Biochemist: The target, a CBS domain-containing protein from Nitrospinaceae, is: MFEKLKAIKVSTVMTQPVVCSSADTSARDILEKLNSSGFSGMPICEENIVLGIVSEKDIMQLLLQGKSLSSTFASEFMTRDVITADQNCYMLSVVKSFIDNQILRLPITDQGKLVGIITRHDLLKFILDATPEFSLVP

The starting antibody Fv, numbered sequentially along each chain, is: VH: EVQLVQSGAEVKKPGESLKISCKGSGYSFKYFYIGWVRQMPGKGLEWMGIIYPGDSETRYSPSFQGQVTISADKSISTAYLQWSSLKASDTAMYYCARVINTEKMLDFWGQGTLVTVSS VL: DIQMTQSPSSLSASVGDRVTITCRASQSINAYLNWYQQKPGKAPKLLIYAASSLFSGVPSRFSGSGSGTDFTLTISSLQPEDFATYYCQQGLTYPLTFGQGTKVEVK

Predicted complex (target, then binder):
């Protein structure tokens, strides 16, 4: 397993095309995109550059604050301190990034432009698919 | 095409005020941080601070906190660096740059504004 | 604050030489290290971000490596336009900090 993580590039595991929204997209429109894509969060971009991330949790917090989803925009509530990785990184670096930064999703870039995304779920699915004999036996 | 165009060179005396500008074009100015960098004559680069033009949130280097004011007017895509009372030690080249917050990289730079402060 | 130390402060090289510049951070910055080139009288230009990724339009003779505290910029075959000052900059946390620069001179 460890040797595979050192040999496999994130670009072969990441989800593409990536679903993203612009900074002036309403929370309501983002929620619709999350529901239709099945993702729990998405990058916010301008000109293919990652500006931030919005999650389902972020949208639920807007509801608790009594804010209108149709008139609150991504730029107002997105997380701007986003961790990303280059598409030529190896999966070992990706696993390390998830652990060190305690994140659920990692946008993947090529020369500063968004090209994909990988989630913790995608990573664990990759591990299961890559090593069937490594199945969990209680 | 992303461009940052800075205001022209300034010659000032100690104690005078100054506000220099940095106008962005070719991108959605209000959604990208603008950073200011000082380069004293013959010296290296020093980060001064940043602003997010969308809400005017600023963050200063400790060395420059209270020494300068960073501001922006997103309606005209312009960021500013401002002194209330110049010192001779403020003589330097001042650059603005677009900052990509994910990598904290300065991907496009203005041409620089030379500020000379002498008695 | 994270201090960045470059080595050497200057070096002399000929066209065609392999040039190596090092940068050390005072604490781990993972791979959040950017490199810039500055020619006299000009603004700096971004060369490499995230330690090893080439910025758009940068020639492939430039490469970066490293993680943690130790980083290297390499020019595989120096060209006449590569005589300049090079700066590293950590991008992990504010305040952003630069190395003191490395001047690459002819001969």
């Amino acid at each position: 397993m460890f040797e595979k993580l050192k040999a496999i590039k994130v670009s072969t595991v990441m989800t593409q095309p990536v679903v993203c929204s612009s900074a002036d997209t309403s929370a309501r429109d983002i929620l619709e995109k999350l529901n239709s894509s099945g993702f729990s969060g998405m990058p916010i971009c301008e000109e293919n550059i990652v500006l931030g991330i919005v999650s389902e949790k972020d949208i639920m917090q807007l509801l608790l604050q009594g804010k209108s989803l149709s008139s609150t925009f991504a730029s107002e509530f997105m997380t701007r301190d986003v961790i990303t990785a280059d598409q030529n990184c190896y999966m070992l670096s990706v696993v390390k990034s998830f652990i060190d930064n305690q994140i659920l999703r990692l946008p993947i870039t090529d020369q500063g432009k968004l090209v994909g995304i990988i989630t913790r779920h995608d990573l664990l699915k990759f591990i299961l698919d890559a090593t069937p004999e490594f199945s969990l036996v209680p | 095409e992303v461009q940052l165009v800075q205001s022209g060179a300034e010659v000032k005396k100690p104690g005078e005020s100054l506000k220099i500008s940095c106008k962005g074009s070719g991108y959605s100015f209000k959604y990208f941080y603008i950073g200011w960098v000082r380069q004293m004559p013959g010296k290296g680069l020093e980060w001064m601070g940043i602003i997010y033009p969308g809400d005017s949130e600023t963050r200063y280097s400790p060395s420059f906190q209270g020494q300068v004011t960073i501001s922006a007017d997103k309606s005209i895509s312009t960021a500013y660096l401002q002194w209330s009372s110049l010192k001779a030690s403020d003589t330097a080249m001042y650059y603005c740059a677009r900052v990509i917050n994910t990598e904290k990289m300065l991907d496009f730079w203005g041409q620089g504004t030379l500020v000379t402060v002498s008695s | 604050d994270i201090q960045m130390t470059q080595s050497p402060s200057s070096l002399s090289a000929s066209v065609g030489d392999r040039v190596t510049i090092t940068c050390r951070a005072s604490q781990s910055i993972n791979a959040y290290l950017n490199w810039y080139q500055q020619k006299p009288g000009k603004a700096p230009k971004l060369l490499i971000y995230a330690a090893s990724s080439l910025f758009s339009g940068v020639p492939s003779r430039f490469s970066g490596s490293g993680s943690g505290t130790d980083f290297t910029l390499t020019i595989s075959s120096l060209q006449p336009e590569d005589f300049a000052t090079y700066y590293c900059q950590q991008g992990l946390t504010y305040p952003l900090t630069f190395g003191q620069g490395t001047k690459v001179e002819v001969k």

Where does it sit?

Structural biologist: On strands and loops that include target I49, L51 and R80 through D86. VH Y31, F32 and I100 cover the hydrophobic I49/L51 patch, VH D55 and E57 form salt bridges with target R80, and VL reaches target D86 and Q111. Every structure and binding change here is a computational prediction rather than an observation.

Biochemist: What does VL S53R+L54F do?

Structural biologist: In CDR-L2, S53 hydrogen-bonds to target D86, and L54 grazes target Q111. Predicted affinity falls, and no reliable pose emerges. Arginine might seem a natural partner for aspartate, but either larger side chain could crowd this edge.

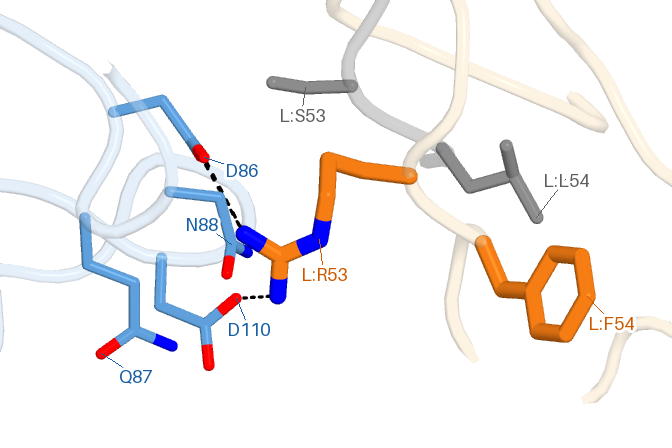
VL S53R+L54F near target D86 and N88, with old side chains gray, new ones orange and target residues blue. Only one of the repeated predictions is pictured each time, with dashes for its possible hydrogen bonds; the text follows the consensus of the predictions, so the two can differ.

Biochemist: And VH Y27W+R98N?

Structural biologist: Y27 in CDR-H1 brushes target E47, and R98 in CDR-H3 brushes target I49. The pair is predicted to be severely damaging, with no trustworthy pose. These positions often support the loops, so lost support is plausible, though I can't blame either alone.

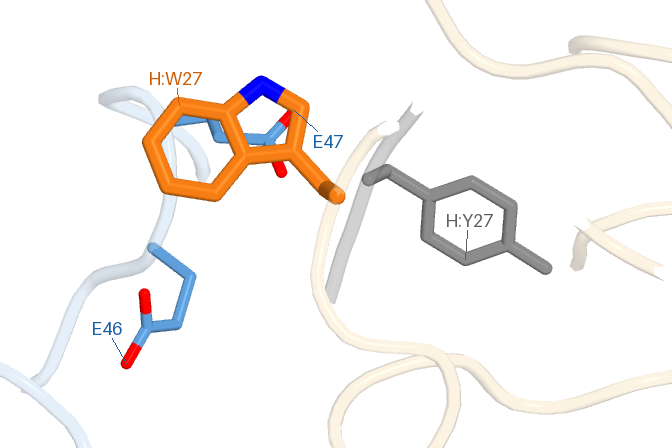
VH Y27W, overlaid on the parent's pose, beside target E46 and E47.

Biochemist: What about VH G26F+VL Y49I?

Structural biologist: G26 in CDR-H1 lies at the fringe of target E47. Framework Y49 rests against target Q111 and hydrogen-bonds to the backbone there and at G112. The mutant comes out ahead in the prediction and becomes the parent. F26 remains marginal, while I49 keeps the packing without the hydrogen bonds. The contacts don't explain the gain or assign the credit.

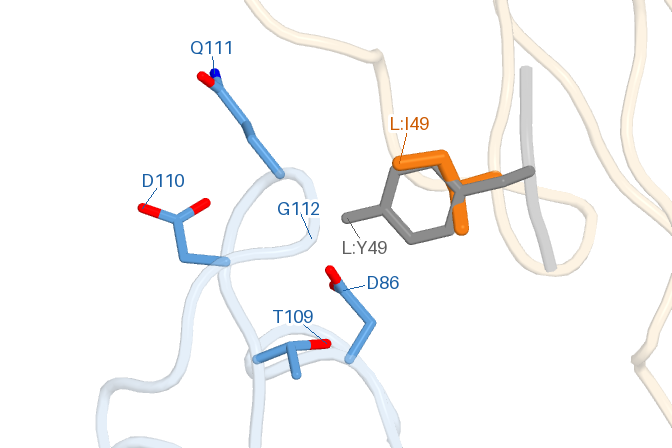
VL Y49I beside target Q111 and G112.

Biochemist: How does VH F32M fare?

Structural biologist: F32 in CDR-H1 lies against target E46, I49 and L51. Predicted affinity is essentially unchanged, so the parent stays. Methionine keeps the hydrophobic pair and drops E46, while VH R59 gains a salt bridge to target D81 and VH E103 reaches target T109. A flexible nonpolar chain apparently serves as well as the ring.

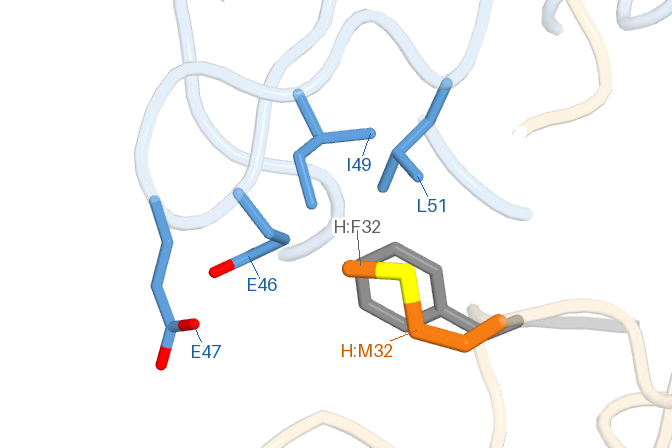
VH F32M among target E46, I49 and L51.

Biochemist: And VL S56N?

Structural biologist: S56 in CDR-L2 only skims target Q111. The substitution is predicted to be tolerated, without benefit, and isn't kept. Asparagine is equally peripheral, probably explaining the indifference, although VH E103 gains a hydrogen bond to target T109.

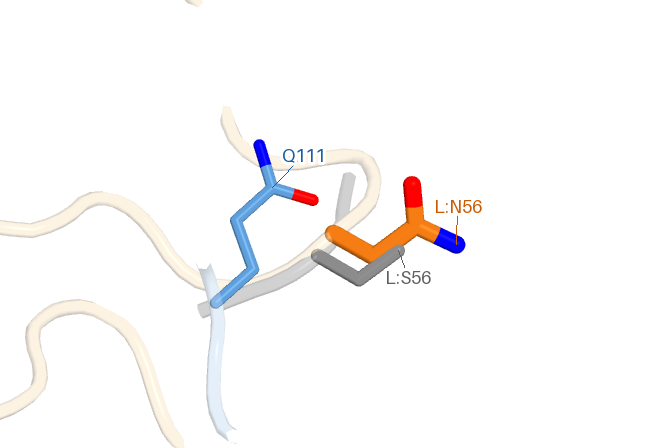
VL S56N near target Q111.

Biochemist: What happens with VL S53H?

Structural biologist: This replaces the serine hydrogen-bonded to target D86. The predicted effect is negative. Histidine leans on D86 without that bond, and a new backbone bond from VL L54 to target Q111 doesn't compensate. Together with the arginine mutant, this suggests a small hydrogen-bond donor fits best.

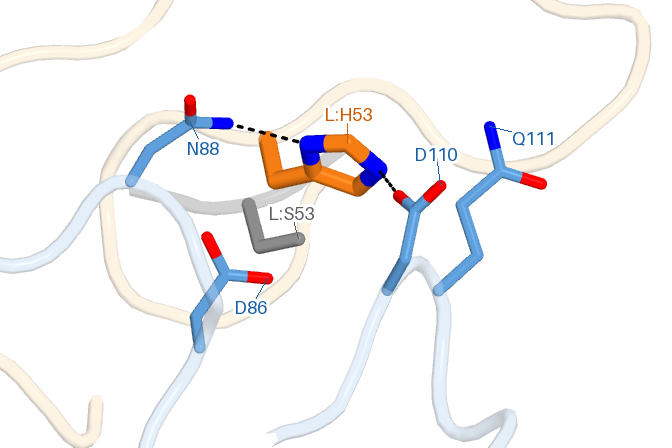
VL S53H beside target D86, N88 and Q111.

Biochemist: What about VL Y32R+S52F?

Structural biologist: Y32 in CDR-L1 lightly touches target I83 and T84; S52 in CDR-L2 has no lasting contact. Predicted affinity rises, making this the parent. Yet R32 touches the same residues just as lightly and F52 finds no steady partner, so the contacts leave the gain unexplained.

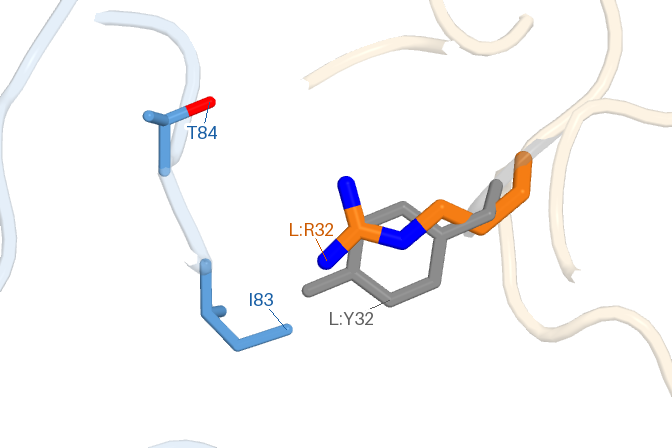
VL Y32R near target I83 and T84.

Biochemist: And VH D55N+T102K?

Structural biologist: D55 in CDR-H2 pairs with target R80, and T102 in CDR-H3 nestles against target V50, V82 and T84. This mutant comes out far behind in the prediction and has no dependable pose. Neutralizing D55 would remove a salt bridge, and lysine would push a long, charged chain against valines. Either could be responsible.

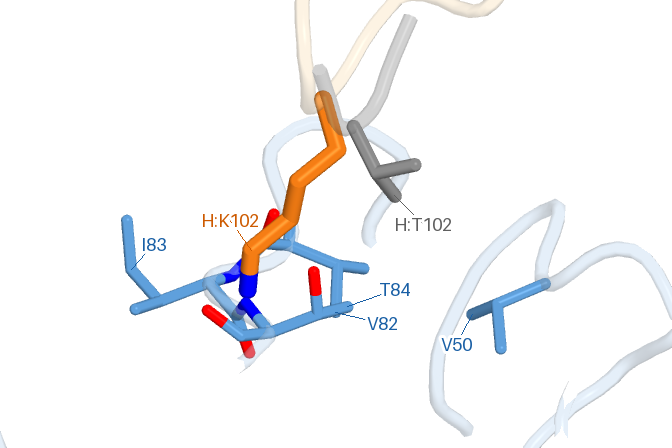
VH T102K, overlaid on the parent's pose, among target V50, V82 and T84.

Biochemist: What does VH Y31F do?

Structural biologist: Y31 in CDR-H1 covers target A23, E46, L51 and S75. The predicted effect is neutral, and tyrosine stays. Phenylalanine covers the same surface plus target D24, suggesting that the ring matters more than the hydroxyl.

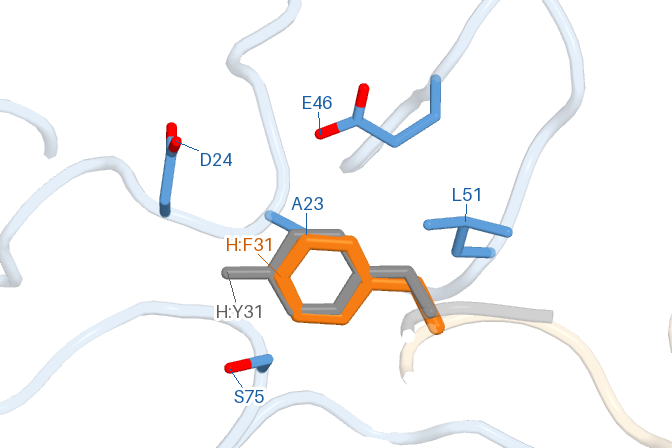
VH Y31F against target A23, D24, E46, L51 and S75.

Biochemist: And VL I49N?

Structural biologist: That framework isoleucine sits against target Q111. Predicted affinity holds steady, and the parent stands. Asparagine merely grazes target D86 and Q111. Elsewhere, VH R59 and N101 gain polar contacts with target D81, while VH T102 loses target V82. These shifts may balance, but a hydrophobic side chain seems optional here.

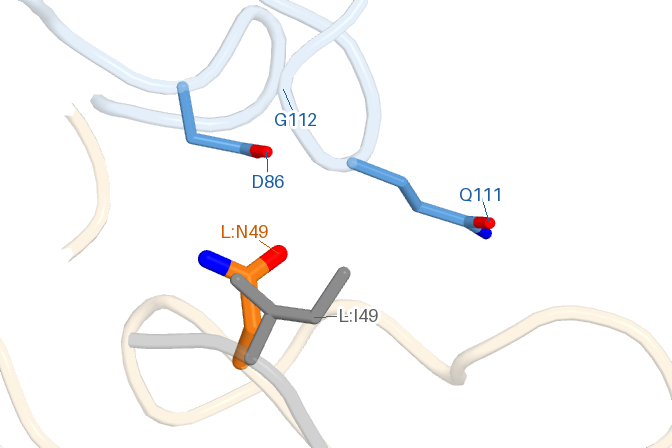
VL I49N near target D86, Q111 and G112.

Biochemist: How about VH K104R?

Structural biologist: K104 in CDR-H3 hardly reaches target D81. The mutant comes out level in the prediction and isn't retained. Arginine does form a salt bridge with D81, but the cost of shedding water and ordering the side chain may cancel its value.

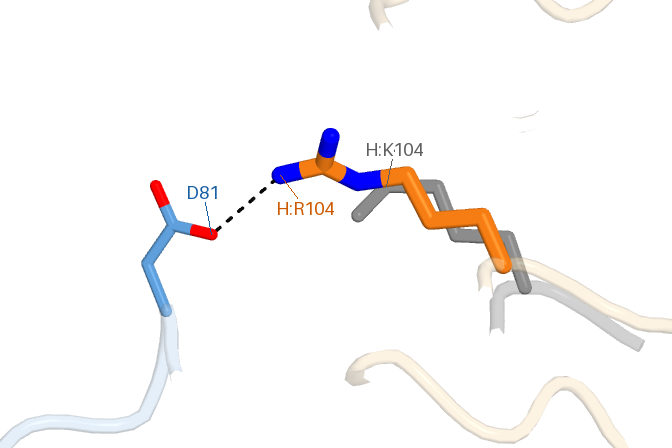
VH K104R beside target D81.

Biochemist: What does VH F32M do in the present parent?

Structural biologist: F32 still contacts target E46, I49 and L51, but the parent now carries VL Y32R+S52F. Here the substitution is predicted to be advantageous and is kept. Methionine again holds I49 and L51, and VH R59 again pairs with target D81. VH E103 packs against target T109 and the VH T102 backbone bonds to target T84, while VH R98 loses a salt bridge to target E47. The benefit seems to depend on background, perhaps through how CDR-H3 settles.

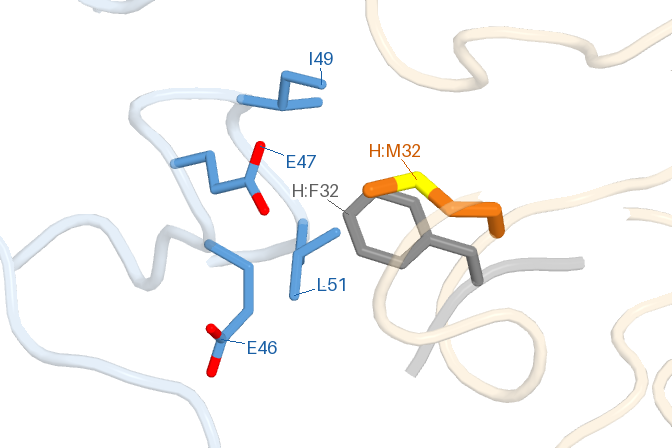
VH F32M beside target E46, I49 and L51.

Biochemist: And VH E103S?

Structural biologist: E103 in CDR-H3 hydrogen-bonds to target T84 and T109 and lies against T109 and G112. The predicted effect is positive, so serine is carried forward. It makes no steady contact itself. VH N101 switches its backbone partner from target R80 to V50, VH T102 trades target V50 and V82 for D86, and VH S28 bonds to target E47. Removing a long, charged chain may let the loop reseat.

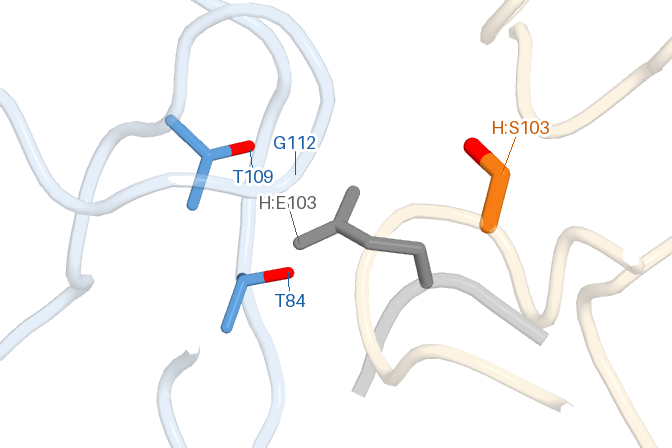
VH E103S near target T84, T109 and G112.

Biochemist: What about VH N101H+D107A?

Structural biologist: Both are in CDR-H3: N101 bonds to the target V50 backbone, while D107 has no stable target contact. Predicted affinity falls sharply, and the pose becomes uncertain. Histidine may not fit asparagine's place, or alanine may undermine the loop's base; the pair doesn't distinguish these.

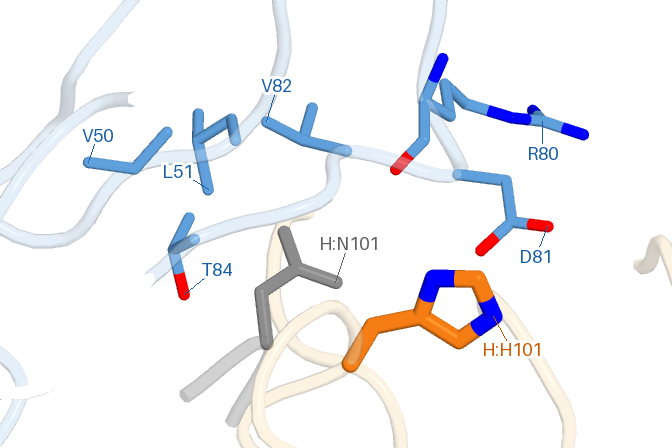
VH N101H, overlaid on the parent's pose, near target V50, R80 and D81.

Biochemist: Which design is best overall?

Structural biologist: The one with VH G26F+F32M+E103S and VL Y32R+Y49I+S52F, far ahead of the start in the prediction: VH: EVQLVQSGAEVKKPGESLKISCKGSFYSFKYMYIGWVRQMPGKGLEWMGIIYPGDSETRYSPSFQGQVTISADKSISTAYLQWSSLKASDTAMYYCARVINTSKMLDFWGQGTLVTVSS VL: DIQMTQSPSSLSASVGDRVTITCRASQSINARLNWYQQKPGKAPKLLIIAAFSLFSGVPSRFSGSGSGTDFTLTISSLQPEDFATYYCQQGLTYPLTFGQGTKVEVK

In its confidently modelled interface, VL R32 now hydrogen-bonds to target S97 and the T84 backbone, VL F52 rests on target N88 and Y90, and VL N30 engages target S93, K96 and S97.

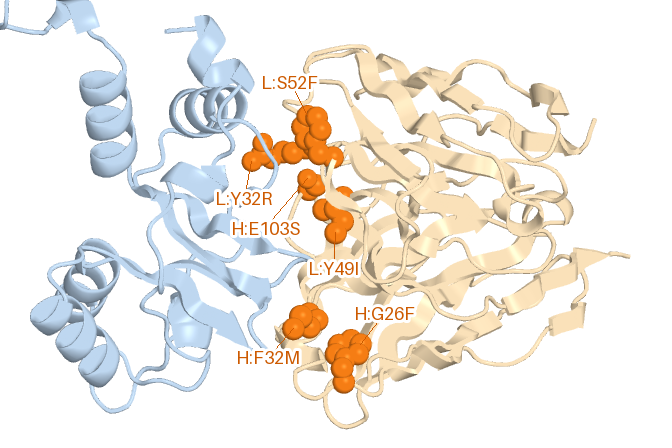
The final complex, with the target pale blue, the binder pale orange and side chains that differ from the start as orange spheres.

Biochemist: So what does this target want?

Structural biologist: The predictions favor an aromatic ring at VH 31 and nonpolar chains at VH 32 and 100 over target I49 and L51, with acidic VH D55 and E57 facing target R80. In CDR-H3, they favor compact polar N101 and T102 along target V50 and T84, with serine beside them at 103. Keep VL S53 for target D86, and VL R32 and F52 as a pair; VL 49 and 56 look more permissive. Avoid bulk at VL 53, and be wary of changing VH Y27, R98, D55, N101, T102 or D107, although the evidence there comes only from paired substitutions. An added salt bridge alone need not raise predicted affinity.